# Substitutions in a minibinder against glycine cleavage system H protein

The target was the bacterial glycine cleavage system H protein.

Target sequence: MSVPTNLRYTEDHEWVKLEDGKAVIGITEFAQSELGDIVFVELPAVGDEIGAGESFGSVESVKTVSELYLPIAGKILEVNENLEDSPELVNESPYEQAWMVVVEPANEADVESLLTAEQYQEAIAE

Starting binder sequence: SEEEKKRRLRAVHGDERAVARPYRGLMEEVDKIKDPKKRERLRRELERIMEEFLPIFRRMVRRIKAL

In silico complex, binder last:
Amino acid sequence: MSVPTNLRYTEDHEWVKLEDGKAVIGITEFAQSELGDIVFVELPAVGDEIGAGESFGSVESVKTVSELYLPIAGKILEVNENLEDSPELVNESPYEQAWMVVVEPANEADVESLLTAEQYQEAIAE
Amino acid sequence: SEEEKKRRLRAVHGDERAVARPYRGLMEEVDKIKDPKKRERLRRELERIMEEFLPIFRRMVRRIKAL
């Protein structure tokens, strides 16, 4: 199971990429494999302010509906509108095409408290 | 056109959700079965049915995207 080394992770299987002071967020390859075929993605509105660990949306698979939790507090700057028409991208390209939201962090340093790739790999191996 | 492809993709995924919801409802009822052997047998049977049915939607999605 590939776990990119340049990202940070949560125990709820969200990933975070910090780029130019903004946080790009999605779910991991592990999460999509456990969920199965993704048929719907619900995302927040641009401008929403959401706290760390609060729900920012949900994913619906054939098996279940799962909440998405924001890894760090911030304001939603962008949502990936392609996931409305192509939720299957979450299965096909979880780290590239299926980014979900771009967030302006309340405190950029909060990313440093998230799991590293190594820590996340140990968490999903258990 | 790209707009027409998007409309067709939304329709296929809408149908996929319409199948997935009753399936999840049935799985919720199966999870309430107290006999663990019967529960697991029925869960596997439902999963097998859906594993055969749902790939049709992903095939349709791929074909629409290739237009």

All structures and binding outcomes described here were computed predictions, not measurements.

## Round 1: H13N

Carrying H13N, the binder was predicted to attach less firmly than the starting design. In helix 1, H13 had rested against target P87 and E88 and hydrogen-bonded to E88. The shorter asparagine may have fallen short of these partners, although the variant could not be placed reliably. The starting design remained the current lead.

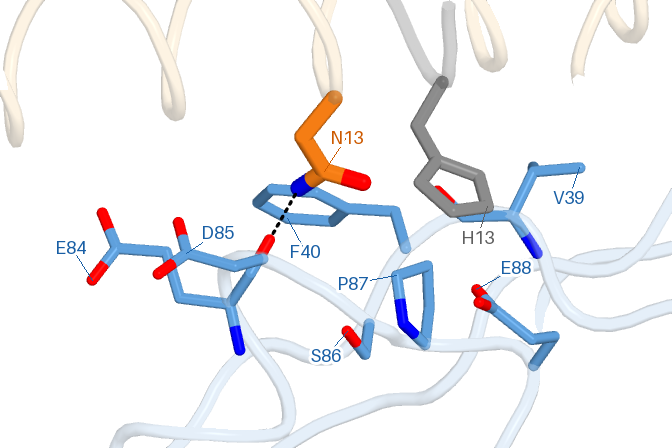
H13N near target D85, P87 and E88, with the old side chain in gray, the new one in orange and target residues in blue. Here and below, any dashes link polar atoms that lie close in one sampled model; a bond that most other predictions lack is treated as absent in the text.

## Round 2: L54M

The computed verdict on L54M was that it stabilized binding. Both leucine and methionine at this helix 2 position touched V62, in a target loop. The flexible, unbranched methionine may have fitted that hydrophobic side chain better. Elsewhere, binder E16 no longer sat near the like charge of target D37. The variant became the current lead.

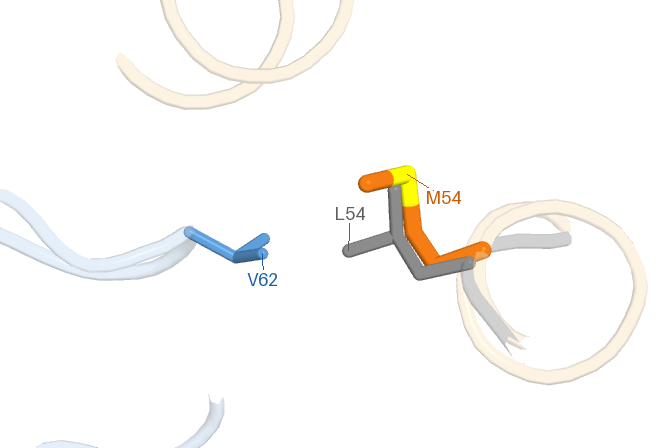
L54M beside target V62.

## Round 3: R17M and R58Y

When R17M and R58Y were made together, predicted binding fell sharply. Binder R17 had lain across the target's strand residues V39 and F40 and formed a salt bridge with its E60. In helix 2, R58 had paired with target D37 and hydrogen-bonded to N91 and the I38 backbone. Losing both positive charges probably hurt on this acidic surface, but no dependable pose emerged and the effects could not be separated. Neither substitution was kept.

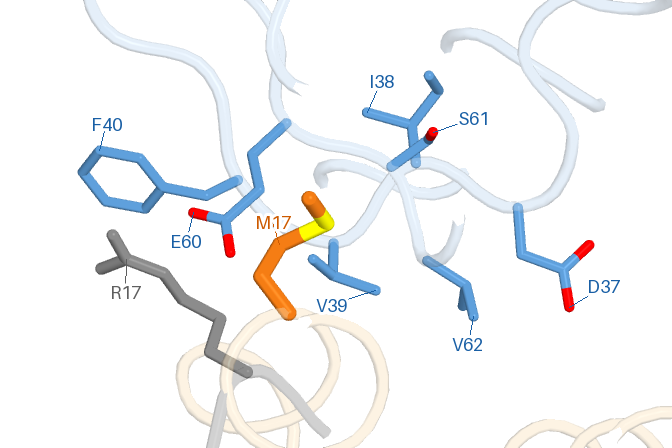
R17M near target V39, F40 and E60, with the variant overlaid on the earlier design's pose.

## Round 4: H13R

The predicted binding outlook for H13R was strongly negative. In the current lead, H13 touched target P87 and hydrogen-bonded to E88 and the D85 backbone. Arginine might seem suited to acidic neighbors, yet it left the binding mode uncertain and was rejected. Fit probably mattered more here than charge.

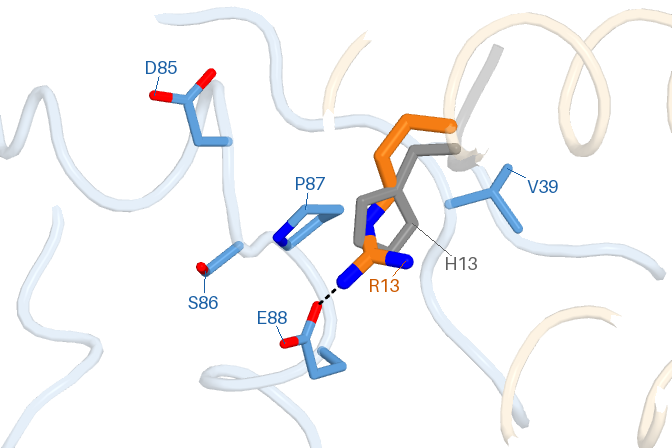
H13R beside target D85, S86, P87 and E88.

## Round 5: H13Q and R58K

In a word, the prediction for H13Q with R58K was worse. Binder Q13 exchanged the histidine's contacts for a hydrogen bond to the backbone of target E84. Binder K58 retained the salt bridge to target D37 but lost arginine's contacts with I38, E88 and N91. Either conservative substitution could have been responsible, and both were dropped.

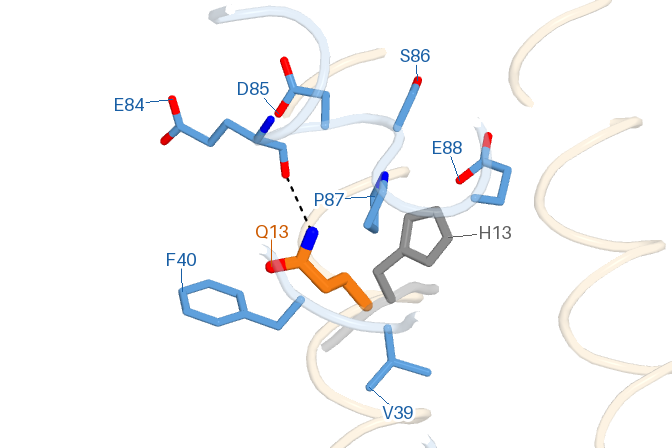
H13Q near target E84, D85, P87 and E88.

## Round 6: K38E and R58K

With K38E and R58K, the binder was expected to hold far less firmly. K38, in helix 2, had made no persistent target contact, whereas R58 had engaged target D37 and its surroundings. The variant had no trustworthy pose to explain the loss and was discarded. R58K had now appeared in two losing pairs, which suggested a cost without isolating it.

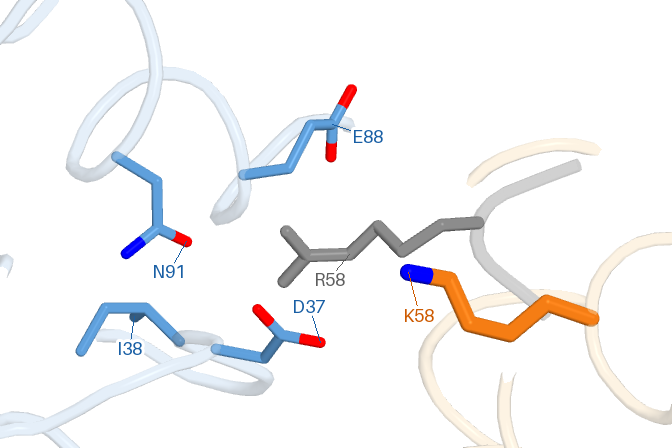
R58K near target D37, I38, E88 and N91, with the variant overlaid on the earlier design's pose.

## Round 7: R17G

R17G was judged strongly destabilizing for predicted binding. Glycine removed the side chain that had covered target V39 and F40 and paired with E60, and the binder's placement became uncertain. Its backbone flexibility may also have weakened helix 1. The current lead stood.

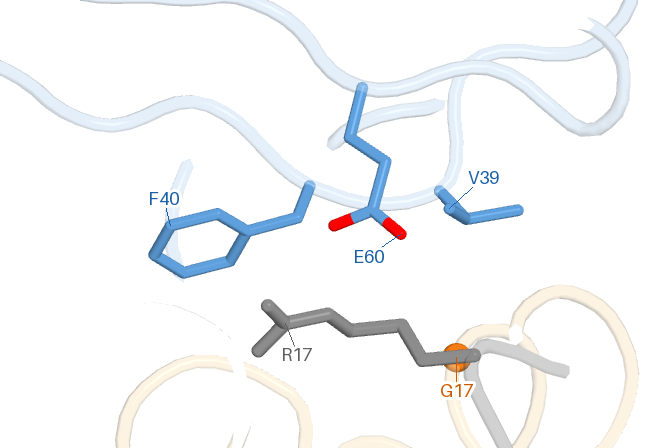
R17G opposite target V39, F40 and E60.

## Round 8: R17E

Making R17E sent predicted binding steeply down. Glutamate put a negative charge where arginine had paired with target E60, and offered less hydrocarbon to V39 and F40. Repulsion and poorer packing were plausible causes, though no reliable pose showed them. R17 was retained.

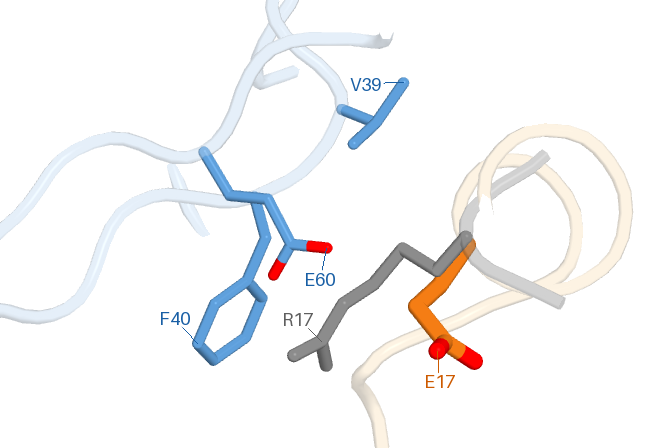
R17E opposite target V39, F40 and E60.

## Round 9: Y23K

For Y23K, the computed outlook was very unfavorable. Y23, in helix 1, had leaned on target V62, as had binder A20 and M54. A charged lysine was probably a poor replacement for an aromatic ring in this hydrophobic cluster. The variant found no convincing orientation and was set aside.

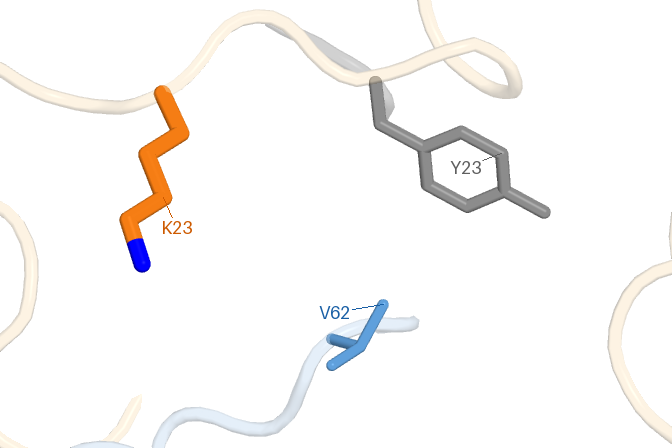
Y23K beside target V62, with the variant overlaid on the earlier design's pose.

## Round 10: E16R

The one-word summary of the E16R prediction was worse. Like glutamate, arginine at this helix 1 position touched target V39, and it added a salt bridge to D37. Binder R21 also paired with target E60. However, H13 lost its hydrogen bond to the target's D85 backbone, and R58 lost its contacts with target I38 and E88. The new charge pairs apparently did not repay these losses, and the current lead was unchanged.

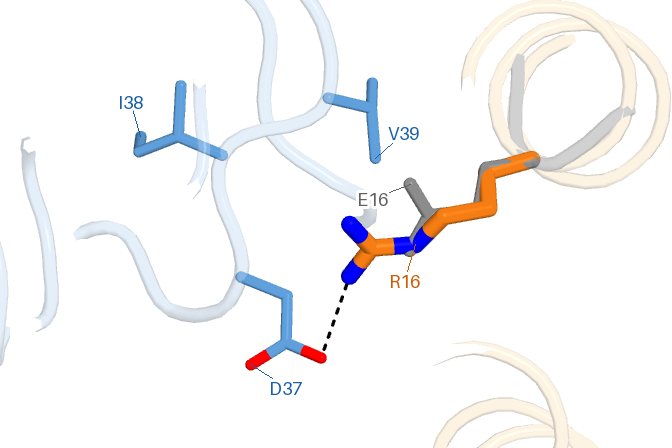
E16R near target D37, I38 and V39.

## Round 11: F53I

Carrying F53I, the binder was predicted to attach far more firmly. Neither side chain at this helix 2 position made lasting contact with the target, but neighboring M54 now reached target D37. The smaller isoleucine may have let the helices settle differently, although the contacts alone did not explain so large a gain. F53I joined L54M in the current lead.

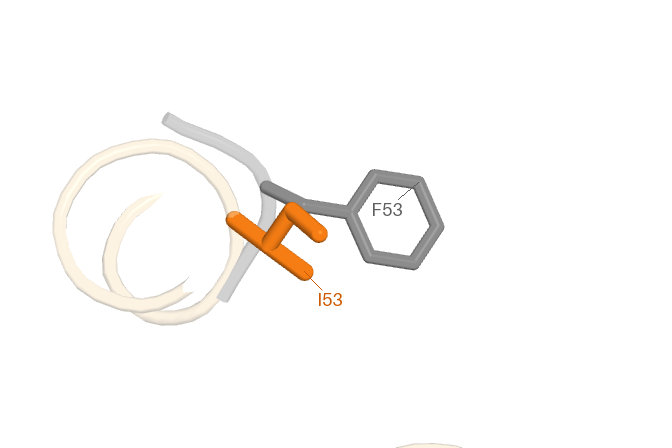
F53I, with no target residue close enough to be drawn.

## Round 12: P55A and M60E

The modelled verdict on P55A with M60E was that binding was stabilized. Both helix 2 positions lacked steady target contacts before and after. Elsewhere, binder R10 gained contact with target E84, while R58 lost its hydrogen bond to target N91. Replacing proline may have regularized the helix, but neither substitution was tested alone. Both entered the current lead.

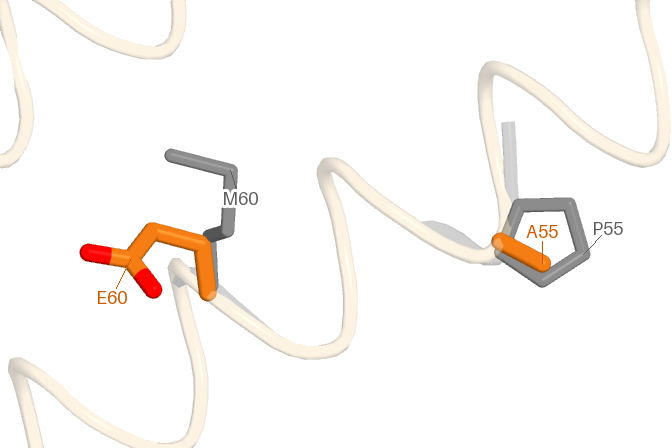
P55A and M60E in the binder, with no target residue near enough to be shown.

## Round 13: R24E and M54Q

Once R24E and M54Q were introduced, predicted binding dropped greatly. From helix 1, R24 had spanned target V62, K63 and T64, paired with E60 and hydrogen-bonded to the S61 backbone. Glutamate merely grazed K63. Binder Q54 still touched target D37 and V62 and added a hydrogen bond to the D37 backbone, while binder L9 and H13 lost contact with target D85. The contacts pointed toward R24E as the costlier substitution, without proving it. Neither was kept.

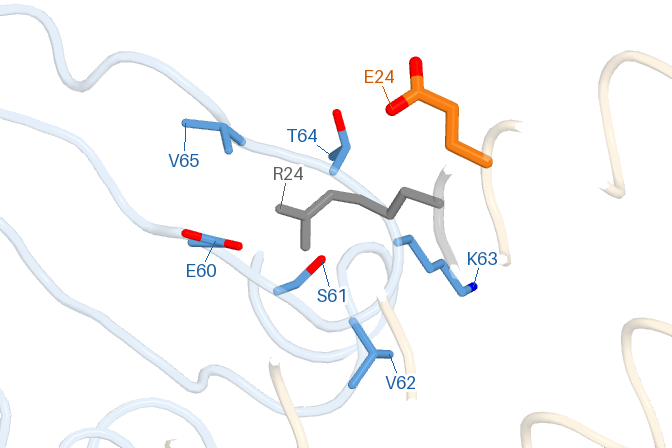
R24E alongside target E60 through V65.

## Round 14: L9Y

The modelled outlook for L9Y was strongly negative. Tyrosine, like leucine, met target D85 from helix 1. Binder K65 gained a salt bridge to target E92, but R10 lost target E84 and A20 lost target V62. The bulkier ring may have shifted the helix across the surface. L9 stayed.

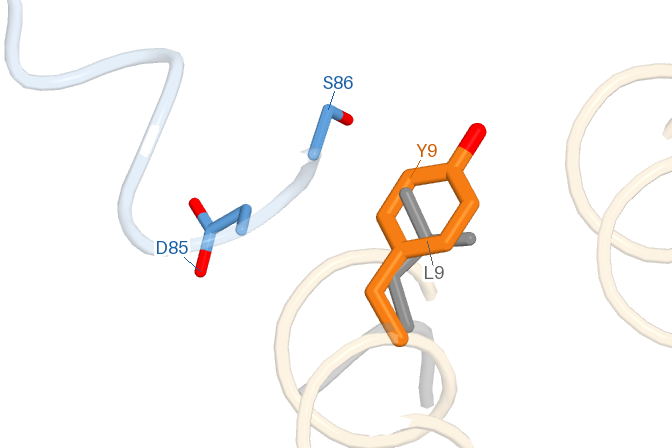
L9Y beside target D85 and S86.

## Round 15: E16A

Summed up in a word, the predicted effect of E16A was neutral. Alanine preserved the contact with target V39, suggesting that the carboxylate contributed little. Binder E51 came near the like charge of target D37, which could have offset a small benefit. With the two designs about level, the current lead was retained.

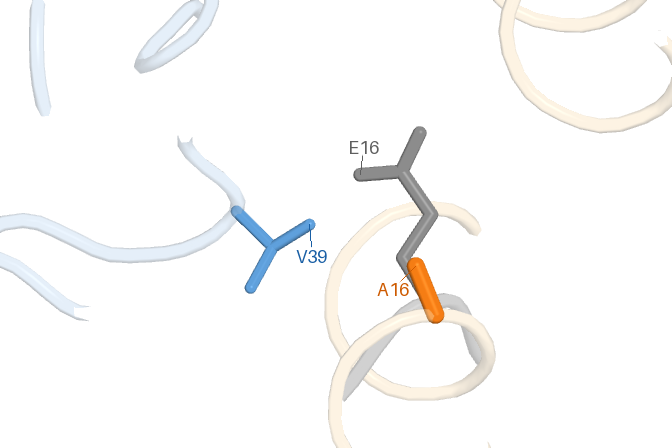
E16A beside target V39.

## Round 16: R17W

With R17W, the binder was expected to attach much less firmly. Tryptophan touched target V39 and E60, but lost F40 and replaced the salt bridge to E60 with a hydrogen bond. A rigid, neutral ring apparently could not supply arginine's combination of reach and charge. The substitution was rejected.

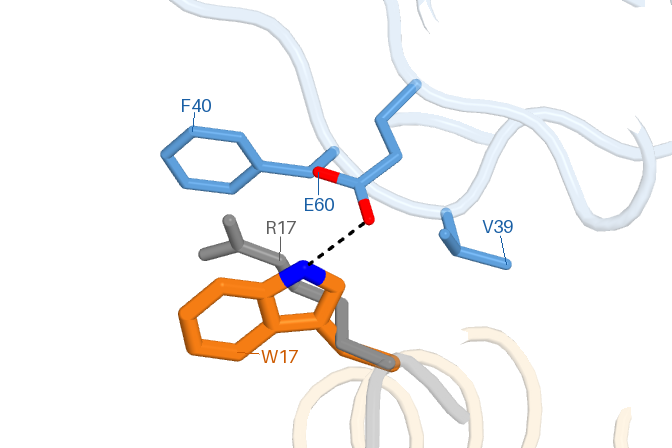
R17W opposite target V39, F40 and E60.

## The design carrying F53I, L54M, P55A and M60E

The best design was the lead from round 12. It had a confidently modelled interface and was predicted to bind far better than the starting design.

Final binder sequence: SEEEKKRRLRAVHGDERAVARPYRGLMEEVDKIKDPKKRERLRRELERIMEEIMAIFRREVRRIKAL

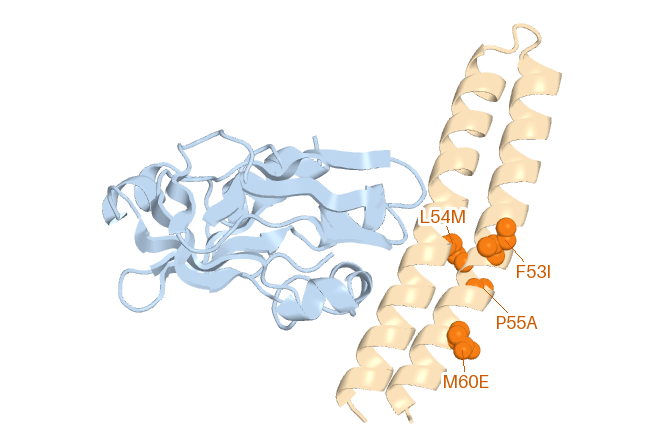
The final complex, with the target in pale blue, the binder in pale orange and side chains that differ from the start as orange spheres.

## What the predictions favored

The predictions favored a binder that met this acidic target with well-placed arginines. R17 and R24 paired with target E60 while packing against nearby residues, R58 paired with target D37, and R10 with target D85. The evidence was strongest for R17, where glycine, glutamate and tryptophan each fared far worse. R24 and R58 were changed only alongside other positions, and R10 was never varied.

Target V62 appeared to prefer nonpolar or aromatic neighbors, supplied by binder A20, Y23, M50 and M54. Along target D85 to E88, histidine at binder position 13 outperformed asparagine and arginine, and leucine at position 9 outperformed tyrosine. Position 16 accepted glutamate or alanine.

The favored substitutions all lay in helix 2: methionine at position 54 and, without direct target contact, isoleucine at 53 and the pair of alanine at 55 and glutamate at 60. The predictions argued against removing the interface arginines, putting lysine at position 23 or a bulky ring at 9, and adding arginine at 13 or 16 merely because acidic target residues lay nearby.